# Minibinder changes against a polymerase beta nucleotidyltransferase domain

The target was a polymerase beta nucleotidyltransferase domain-containing protein from the Parcubacteria group.

Target sequence: MEITDKIKNISDKIVAEYKPEKIILFGSFAWGNPTKDSDIDLLVVKKSDKSPFDRVRDVYRIIFSMGGAIDILVYTPEQIERRKKINDPFILKIINEGKLLYAR

Starting binder: MEKEVLERLREYVREALSESKSSEPMSAEEAIGLLAMLLRRFFKRNPGEFPDPEEFKKFRRRIMQRFPAQAGDEMNVRELLRKFLRILR

Predicted structure:
Amino acid sequence: MEITDKIKNISDKIVAEYKPEKIILFGSFAWGNPTKDSDIDLLVVKKSDKSPFDRVRDVYRIIFSMGGAIDILVYTPEQIERRKKINDPFILKIINEGKLLYAR
Amino acid sequence: MEKEVLERLREYVREALSESKSSEPMSAEEAIGLLAMLLRRFFKRNPGEFPDPEEFKKFRRRIMQRFPAQAGDEMNVRELLRKFLRILR
């Protein structure tokens, strides 16, 4: 199946089951030259009191069955704002140059 | 695998373990998949250690042979990470 259809299906499932604020595609599929072995890189923004690892675990459980190499980052809105204030180049690149897949 | 790469990988896994507070179980299949994602993330950030995708597949296969899959087996993420640390010794 087309990779763009798979990315959309992953995003839709996360929206339905996790109810995030935003999902942003980054990495080679958003701004690079993807290969067959490239990961799908997603930043999920969700208000949560869970630790960084446990947030990733919760999202991974939702999309595990969809297969493929998927890399998930889950930041809270507060973490995003802190990273913006310190001009974190990684987060700024994702926000400014990533592909917005979903926003509430 | 070089001793230094193995030590950095063990530290990476210990950090993930210290961050995990969930005791919620996962199926063995889900847990192994999560472990595979963590390994890809680690080697993506350290490309000199495993630059060859085929070598990574062989390494992953060897690791997964140490997690015998049984129908209905469950483990929480902390148990997964502890078991993986033992395999890395």

All structures and binding outcomes were computed, and none was measured.

## Step 1: E29P, R40I

The binder bearing E29P and R40I was predicted to stick to the target worse than the running best, the starting design, which stayed in place. Binder E29 had rested against target F64, and R40 had formed a salt bridge with target D39. The variant could not be placed reliably, but isoleucine cannot pair with an aspartate, and proline may have disturbed helix 2.

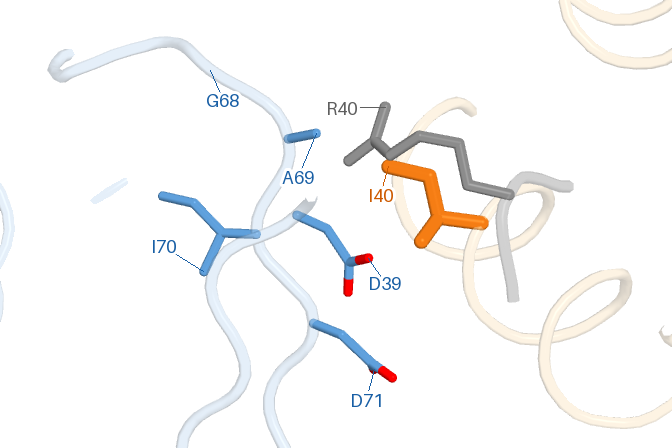
R40I near target D39, A69 and D71, with the old side chain gray, the new one orange and target residues blue. Here and below, any dashes link polar atoms that lie close in one sampled model; the text goes by what most predictions agree on, which may be fewer bonds.

## Step 2: E19L, S22T, L81V

E19L, S22T and L81V vs. the running best: weaker predicted binding, so none was kept. Binder E19 and S22 had hydrogen-bonded through their backbones to target S51 and D54, while L81 lay against target F53. The new pose was uncertain; the shorter valine may have covered that ring less well.

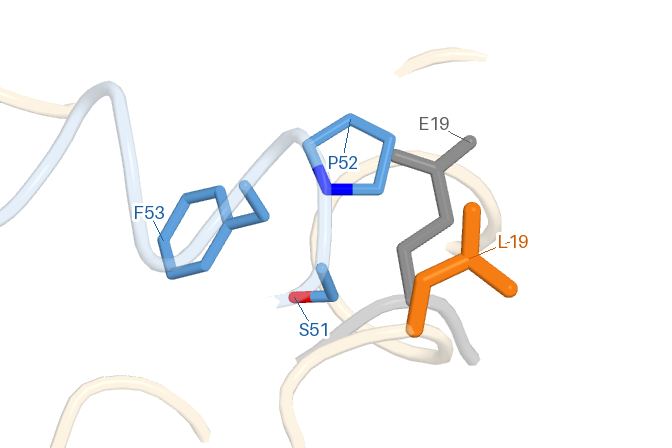
E19L beside target S51, P52 and F53.

## Step 3: A16V, E24Q, R40L

The A16V, E24Q, R40L variant, set against the running best, was a weaker predicted binder and was dropped. Binder A16 had touched target F53, E24 had paired with target R57 and R61, and R40 with target D39. No dependable pose emerged, though neutralizing both charged positions plausibly hurt.

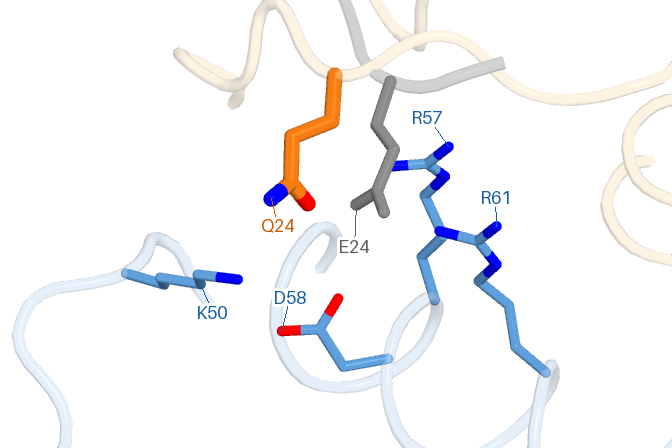
E24Q with target R57, D58 and R61.

## Step 4: E24W, M26W, E29Y

Carrying E24W, M26W and E29Y, the binder was expected to attach far less firmly, and the changes were discarded. Large aromatics replaced the binder's arginine-pairing glutamate, a methionine grazing target R57, and the glutamate beside target F64. Lost charge pairing or crowding could have been responsible, but the pose was too uncertain to tell.

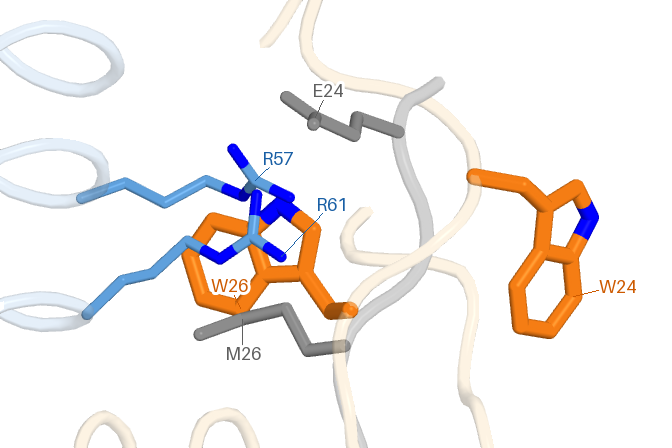
E24W and M26W near target R57 and R61, overlaid on the earlier design's pose.

## Step 5: E29L, L34K, R41V

Predicted consequence of E29L, L34K and R41V: greatly weakened binding, leaving the running best unchanged. All lay in binder helix 2, where E29 had met target F64, L34 had nestled against target R57 and Y60, and R41 had paired with target D71. The new contacts were unresolved, but lysine at 34 would put a positive charge in a hydrophobic contact next to an arginine.

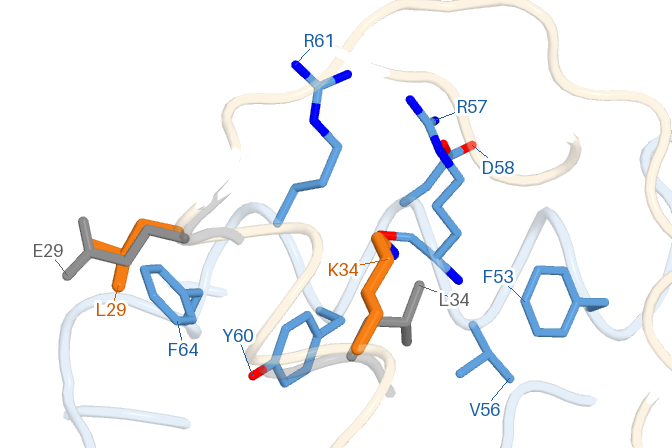
L34K and E29L near target R57, Y60 and F64, overlaid on the earlier design's pose.

## Step 6: E24L, E29R, M37L

The binder bearing E24L, E29R and M37L was predicted to stick worse than the running best and was set aside. Leucine could not keep binder E24's salt bridges, and the other changes altered the side chains facing target F64, Y60 and D71. Without a trustworthy pose, the cause stayed open.

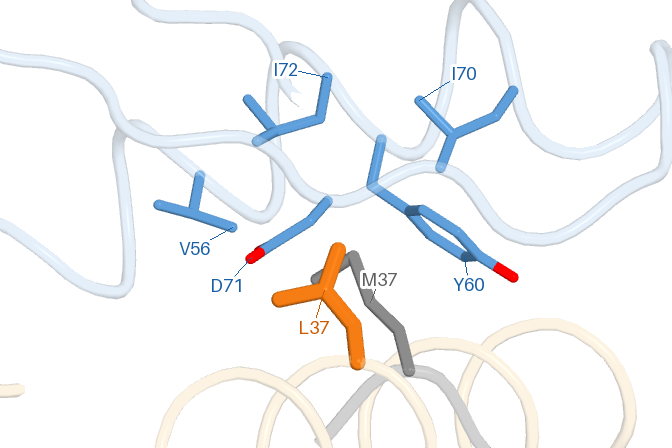
M37L among target V56, Y60 and D71.

## Step 7: E19F, L34P, M37F

E19F, L34P and M37F vs. the running best: much weaker in the prediction, and not retained. Binder E19 had bonded to target S51, while L34 and M37 had both leaned on target Y60. No reliable complex resulted. Proline lacks the backbone NH that a helix needs, so L34P may have distorted helix 2 where it met the target.

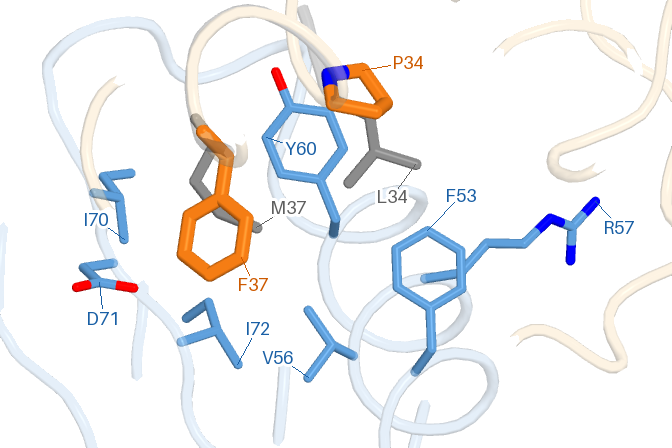
M37F and L34P near target F53, R57 and Y60, overlaid on the earlier design's pose.

## Step 8: E19M, E29K, M37I

The E19M, E29K, M37I variant was a stronger predicted binder and became the running best. Binder position 19 traded its backbone hydrogen bond to target S51 for a methionine resting on target P52. K29 still lay against target F64, and I37 kept the contact with target Y60 while leaving D71.

Elsewhere, binder E24 lost its salt bridge to target R57, and R41 its hydrogen bond to the target I72 backbone. Better nonpolar fit may have outweighed these losses, though no change could be credited alone.

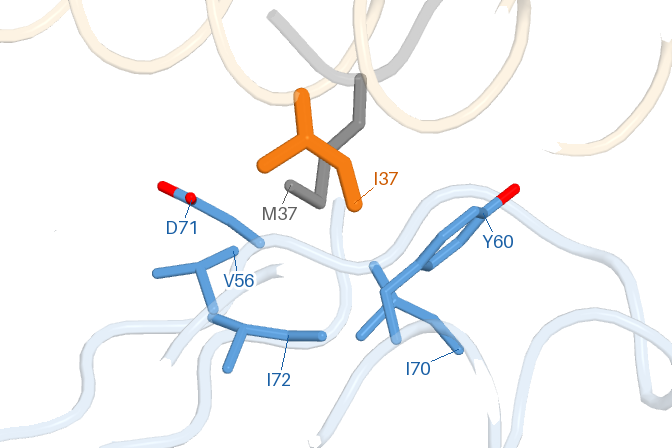
M37I beside target V56, Y60 and D71.

## Step 9: A16E, R41I

Carrying A16E and R41I, the binder was expected to attach more firmly, and both changes were carried forward. In helix 1, A16 had only brushed target F53; the longer glutamate lay against it and hydrogen-bonded to its backbone. I41 kept the arginine's contact with target L73, a natural partner for a hydrophobic side chain.

Binder R40 also gained a salt bridge with target D71, while R45 came close to the like-charged target R83. The new polar bonds may have contributed to the gain.

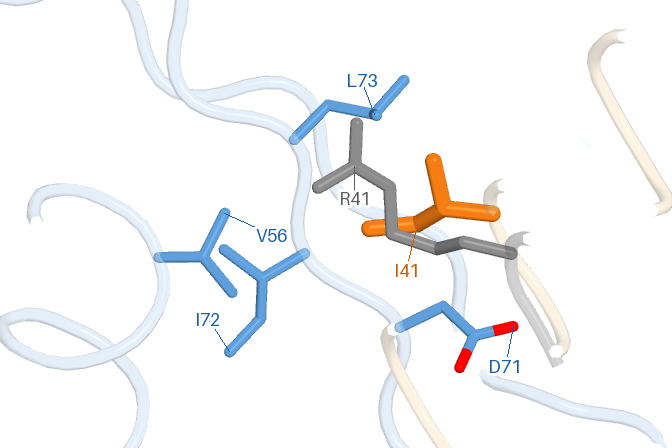
R41I next to target D71, I72 and L73.

## Step 10: E24K, M26E

Predicted consequence of E24K and M26E: sharply weakened binding, so neither was kept. In the binder's loop, E24 had paired with target R61 and M26 had rested on target R57. The variant's placement was uncertain, but lysine at 24 would turn attraction to R61 into repulsion, even while relieving the like-charge contact with target D58.

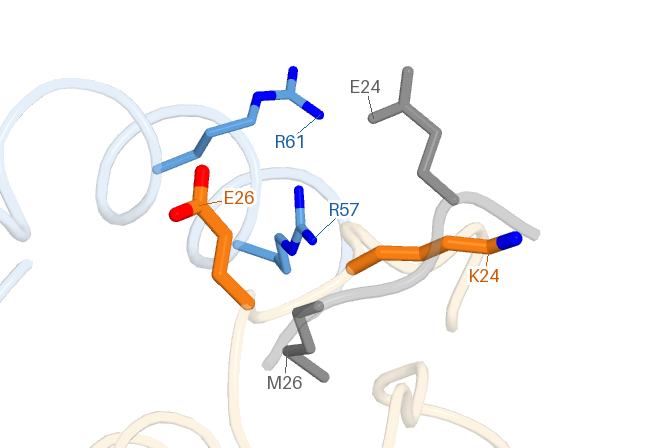
E24K and M26E near target R57 and R61, overlaid on the earlier design's pose.

## Step 11: L34F, R45H, V77I

The binder bearing L34F, R45H and V77I was predicted to stick far worse than the running best and was dropped. Binder L34 had fitted among target F53, R57 and Y60, with V77 also against F53 and R57. R45 had paired with target D88 and lain on target F90. With no credible pose, overfilling around F53 and loss of the D88 salt bridge both remained possible explanations.

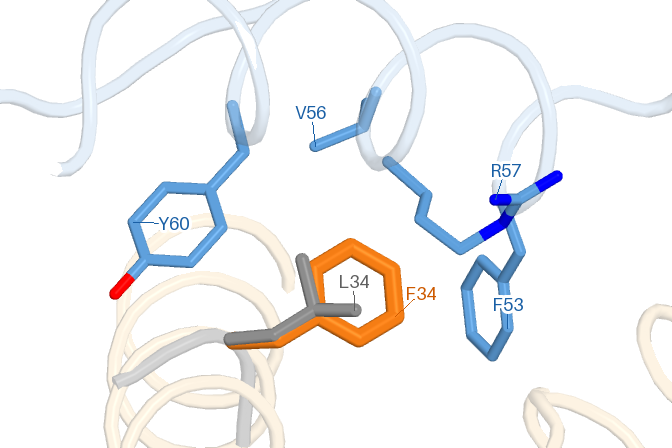
L34F among target F53, V56, R57 and Y60.

## Step 12: K29I, E30G, R45I

K29I, E30G and R45I vs. the running best: far weaker modelled binding, and none was adopted. Binder K29 and E30 had both touched target F64, and E30 had also paired with target R57. The pose was unresolved, but glycine would remove that side chain and could loosen the helix, while isoleucine at 45 could not pair with target D88.

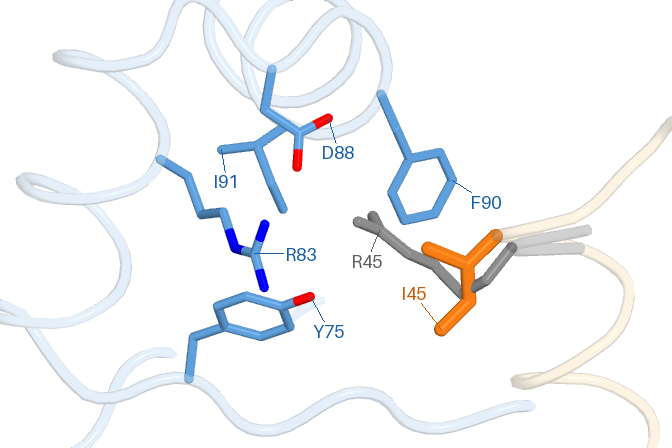
R45I near target R83, D88 and F90.

## Step 13: E24Q, R40L

The E24Q, R40L variant, set against the running best, was a weaker predicted binder and was discarded. Binder Q24 merely skimmed target R57 and R61, losing the salt bridge to R61. L40 still touched target D71 but gave up arginine's salt bridges to D39 and D71, and binder K44 also let go of D39. As in step 3, which shared both changes, shape without charge appeared insufficient.

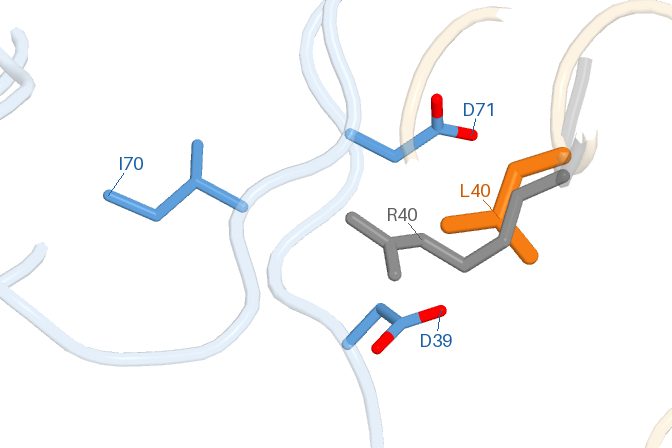
R40L beside target D39, I70 and D71.

## Step 14: E30F, P68A, G72T

Carrying E30F, P68A and G72T, the binder was expected to attach more firmly, and it became the running best. Binder E30 had paired with target R57 and touched F64; phenylalanine instead spread across target R57, Y60, R61 and F64. Aromatic rings sit well against other rings and arginine side chains, which may have outweighed the lost salt bridge.

Binder I41 also reached target D71, while S22 lost its backbone bond to target D54. Positions 68 and 72 made no lasting target contact, so F30 was the likeliest contributor, though it was never tested alone.

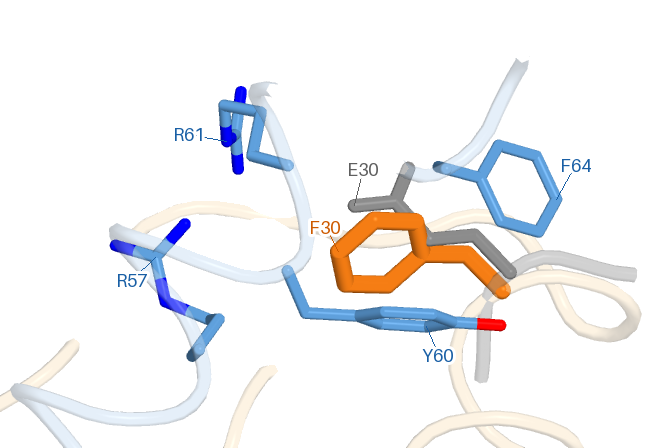
E30F against target R57, Y60, R61 and F64.

## Step 15: E4R, R10K

Predicted consequence of E4R and R10K: roughly preserved binding, so the running best stood. Both positions lay in binder helix 1 and had no steady contact with the target before or after, which probably explained why even a charge reversal mattered little.

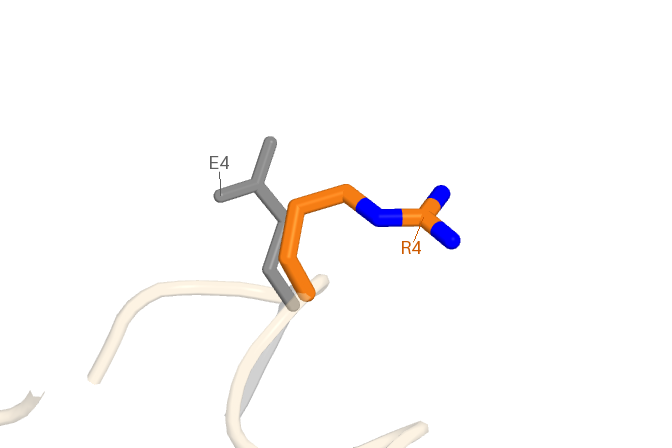
E4R, with no target residue close enough to draw.

## Step 16: E15K, S23T, F43Y

The binder bearing E15K, S23T and F43Y was predicted to stick better than the running best and replaced it. The changes fell in helix 1, the following loop and helix 2. Neither old nor new side chains held a steady contact with the target, so the contacts did not explain the gain.

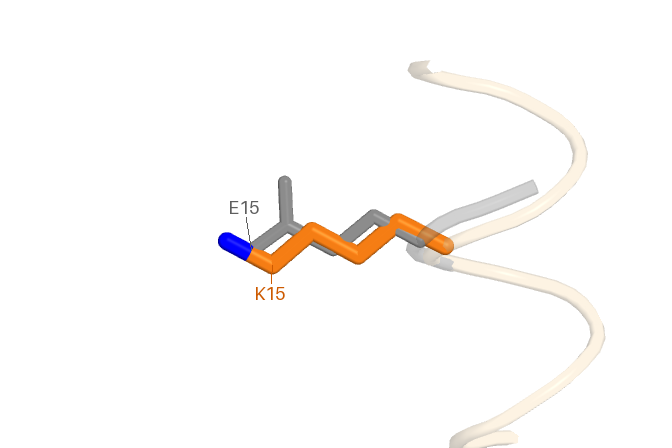
E15K, with no target residue within drawing range.

## Step 17: P25D, I37N, L80M

P25D, I37N and L80M vs. the running best: much weaker predicted binding, and all were dropped. Binder N37 left target Y60, instead touching D71 and hydrogen-bonding to the I72 backbone. D25 only grazed target R57, as proline had. M80 settled against target F53, which leucine had just brushed, and binder K44 moved against target D41.

The added contacts did not rescue the design. Losing hydrophobic cover on Y60 may have been costly, as may losing the loop's stiffening proline.

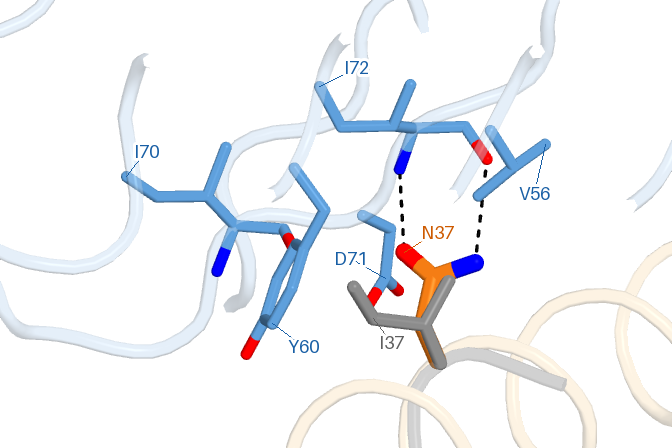
I37N near target Y60, D71 and I72.

## Step 18: E2N, A36G, R89N

The E2N, A36G, R89N variant was predicted to bind about as well as the running best and was not adopted. The changes sat at the binder's ends and in helix 2, with no sustained target contact before or after, consistent with the small effect.

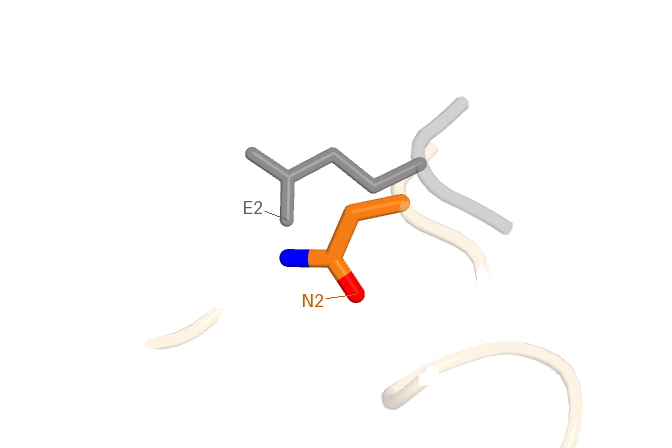
E2N, with no target residue near enough to show.

## Step 19: E2N, R60Y, A71V

Carrying E2N, R60Y and A71V, the binder was expected to attach with about equal firmness, and the running best was retained. These binder positions, in helix 3 and in loops, engaged the target in neither form, so there was probably little to gain or lose.

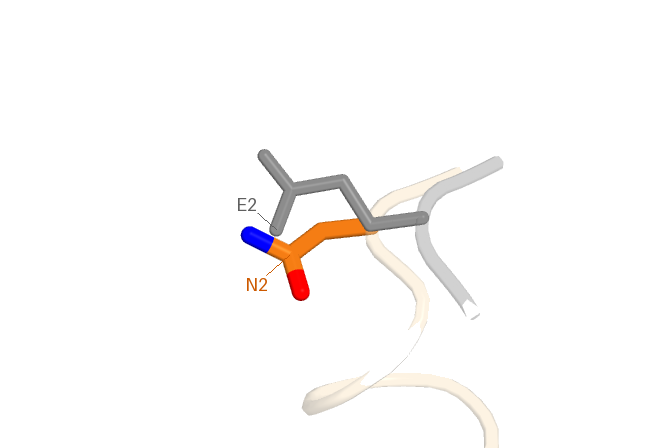
E2N in this variant, with no target residue close enough to draw.

## The final design

The best design came from step 16 and combined the changes of steps 8, 9, 14 and 16. It was predicted to bind far better than the start, with a confidently modelled interface in which binder S22 again bonded to target D54 and E24 again paired with target R57.

Final sequence: MEKEVLERLREYVRKELSMSKSTEPMSAKFAIGLLAILLRIFYKRNPGEFPDPEEFKKFRRRIMQRFAAQATDEMNVRELLRKFLRILR

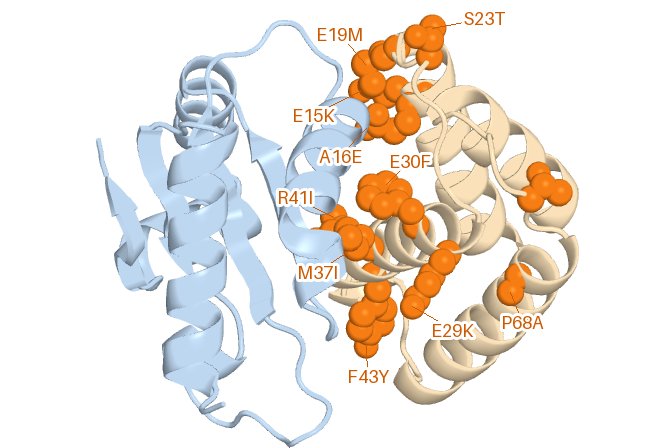
The final complex, with the target pale blue, the binder pale orange and the changed side chains as orange spheres.

## What the target wanted from a binder

The predictions favored hydrophobic cover along the target helix bearing F53, R57, Y60 and F64. Binder helix 2 supplied an aromatic at 30, leucine at 34 and isoleucine at 37. L38, V77 and L81 gathered around target F53, and I41 met target L73. From helix 1, M19 covered target P52 and E16 bonded to the target F53 backbone.

Around this core, they favored polar and charged partners: binder residues 20–22 hydrogen-bonding to target D54, an acid at 24 for target R57 and R61, basic R40 and K44 for the target's D39, D41 and D71 patch, and R45 for target D88 and F90.

They disfavored variants that removed the charge at 24, 40 or 45, replaced L34, made 37 polar, or put proline in helix 2. Because changes always came in groups, these preferences remained inferences about individual positions.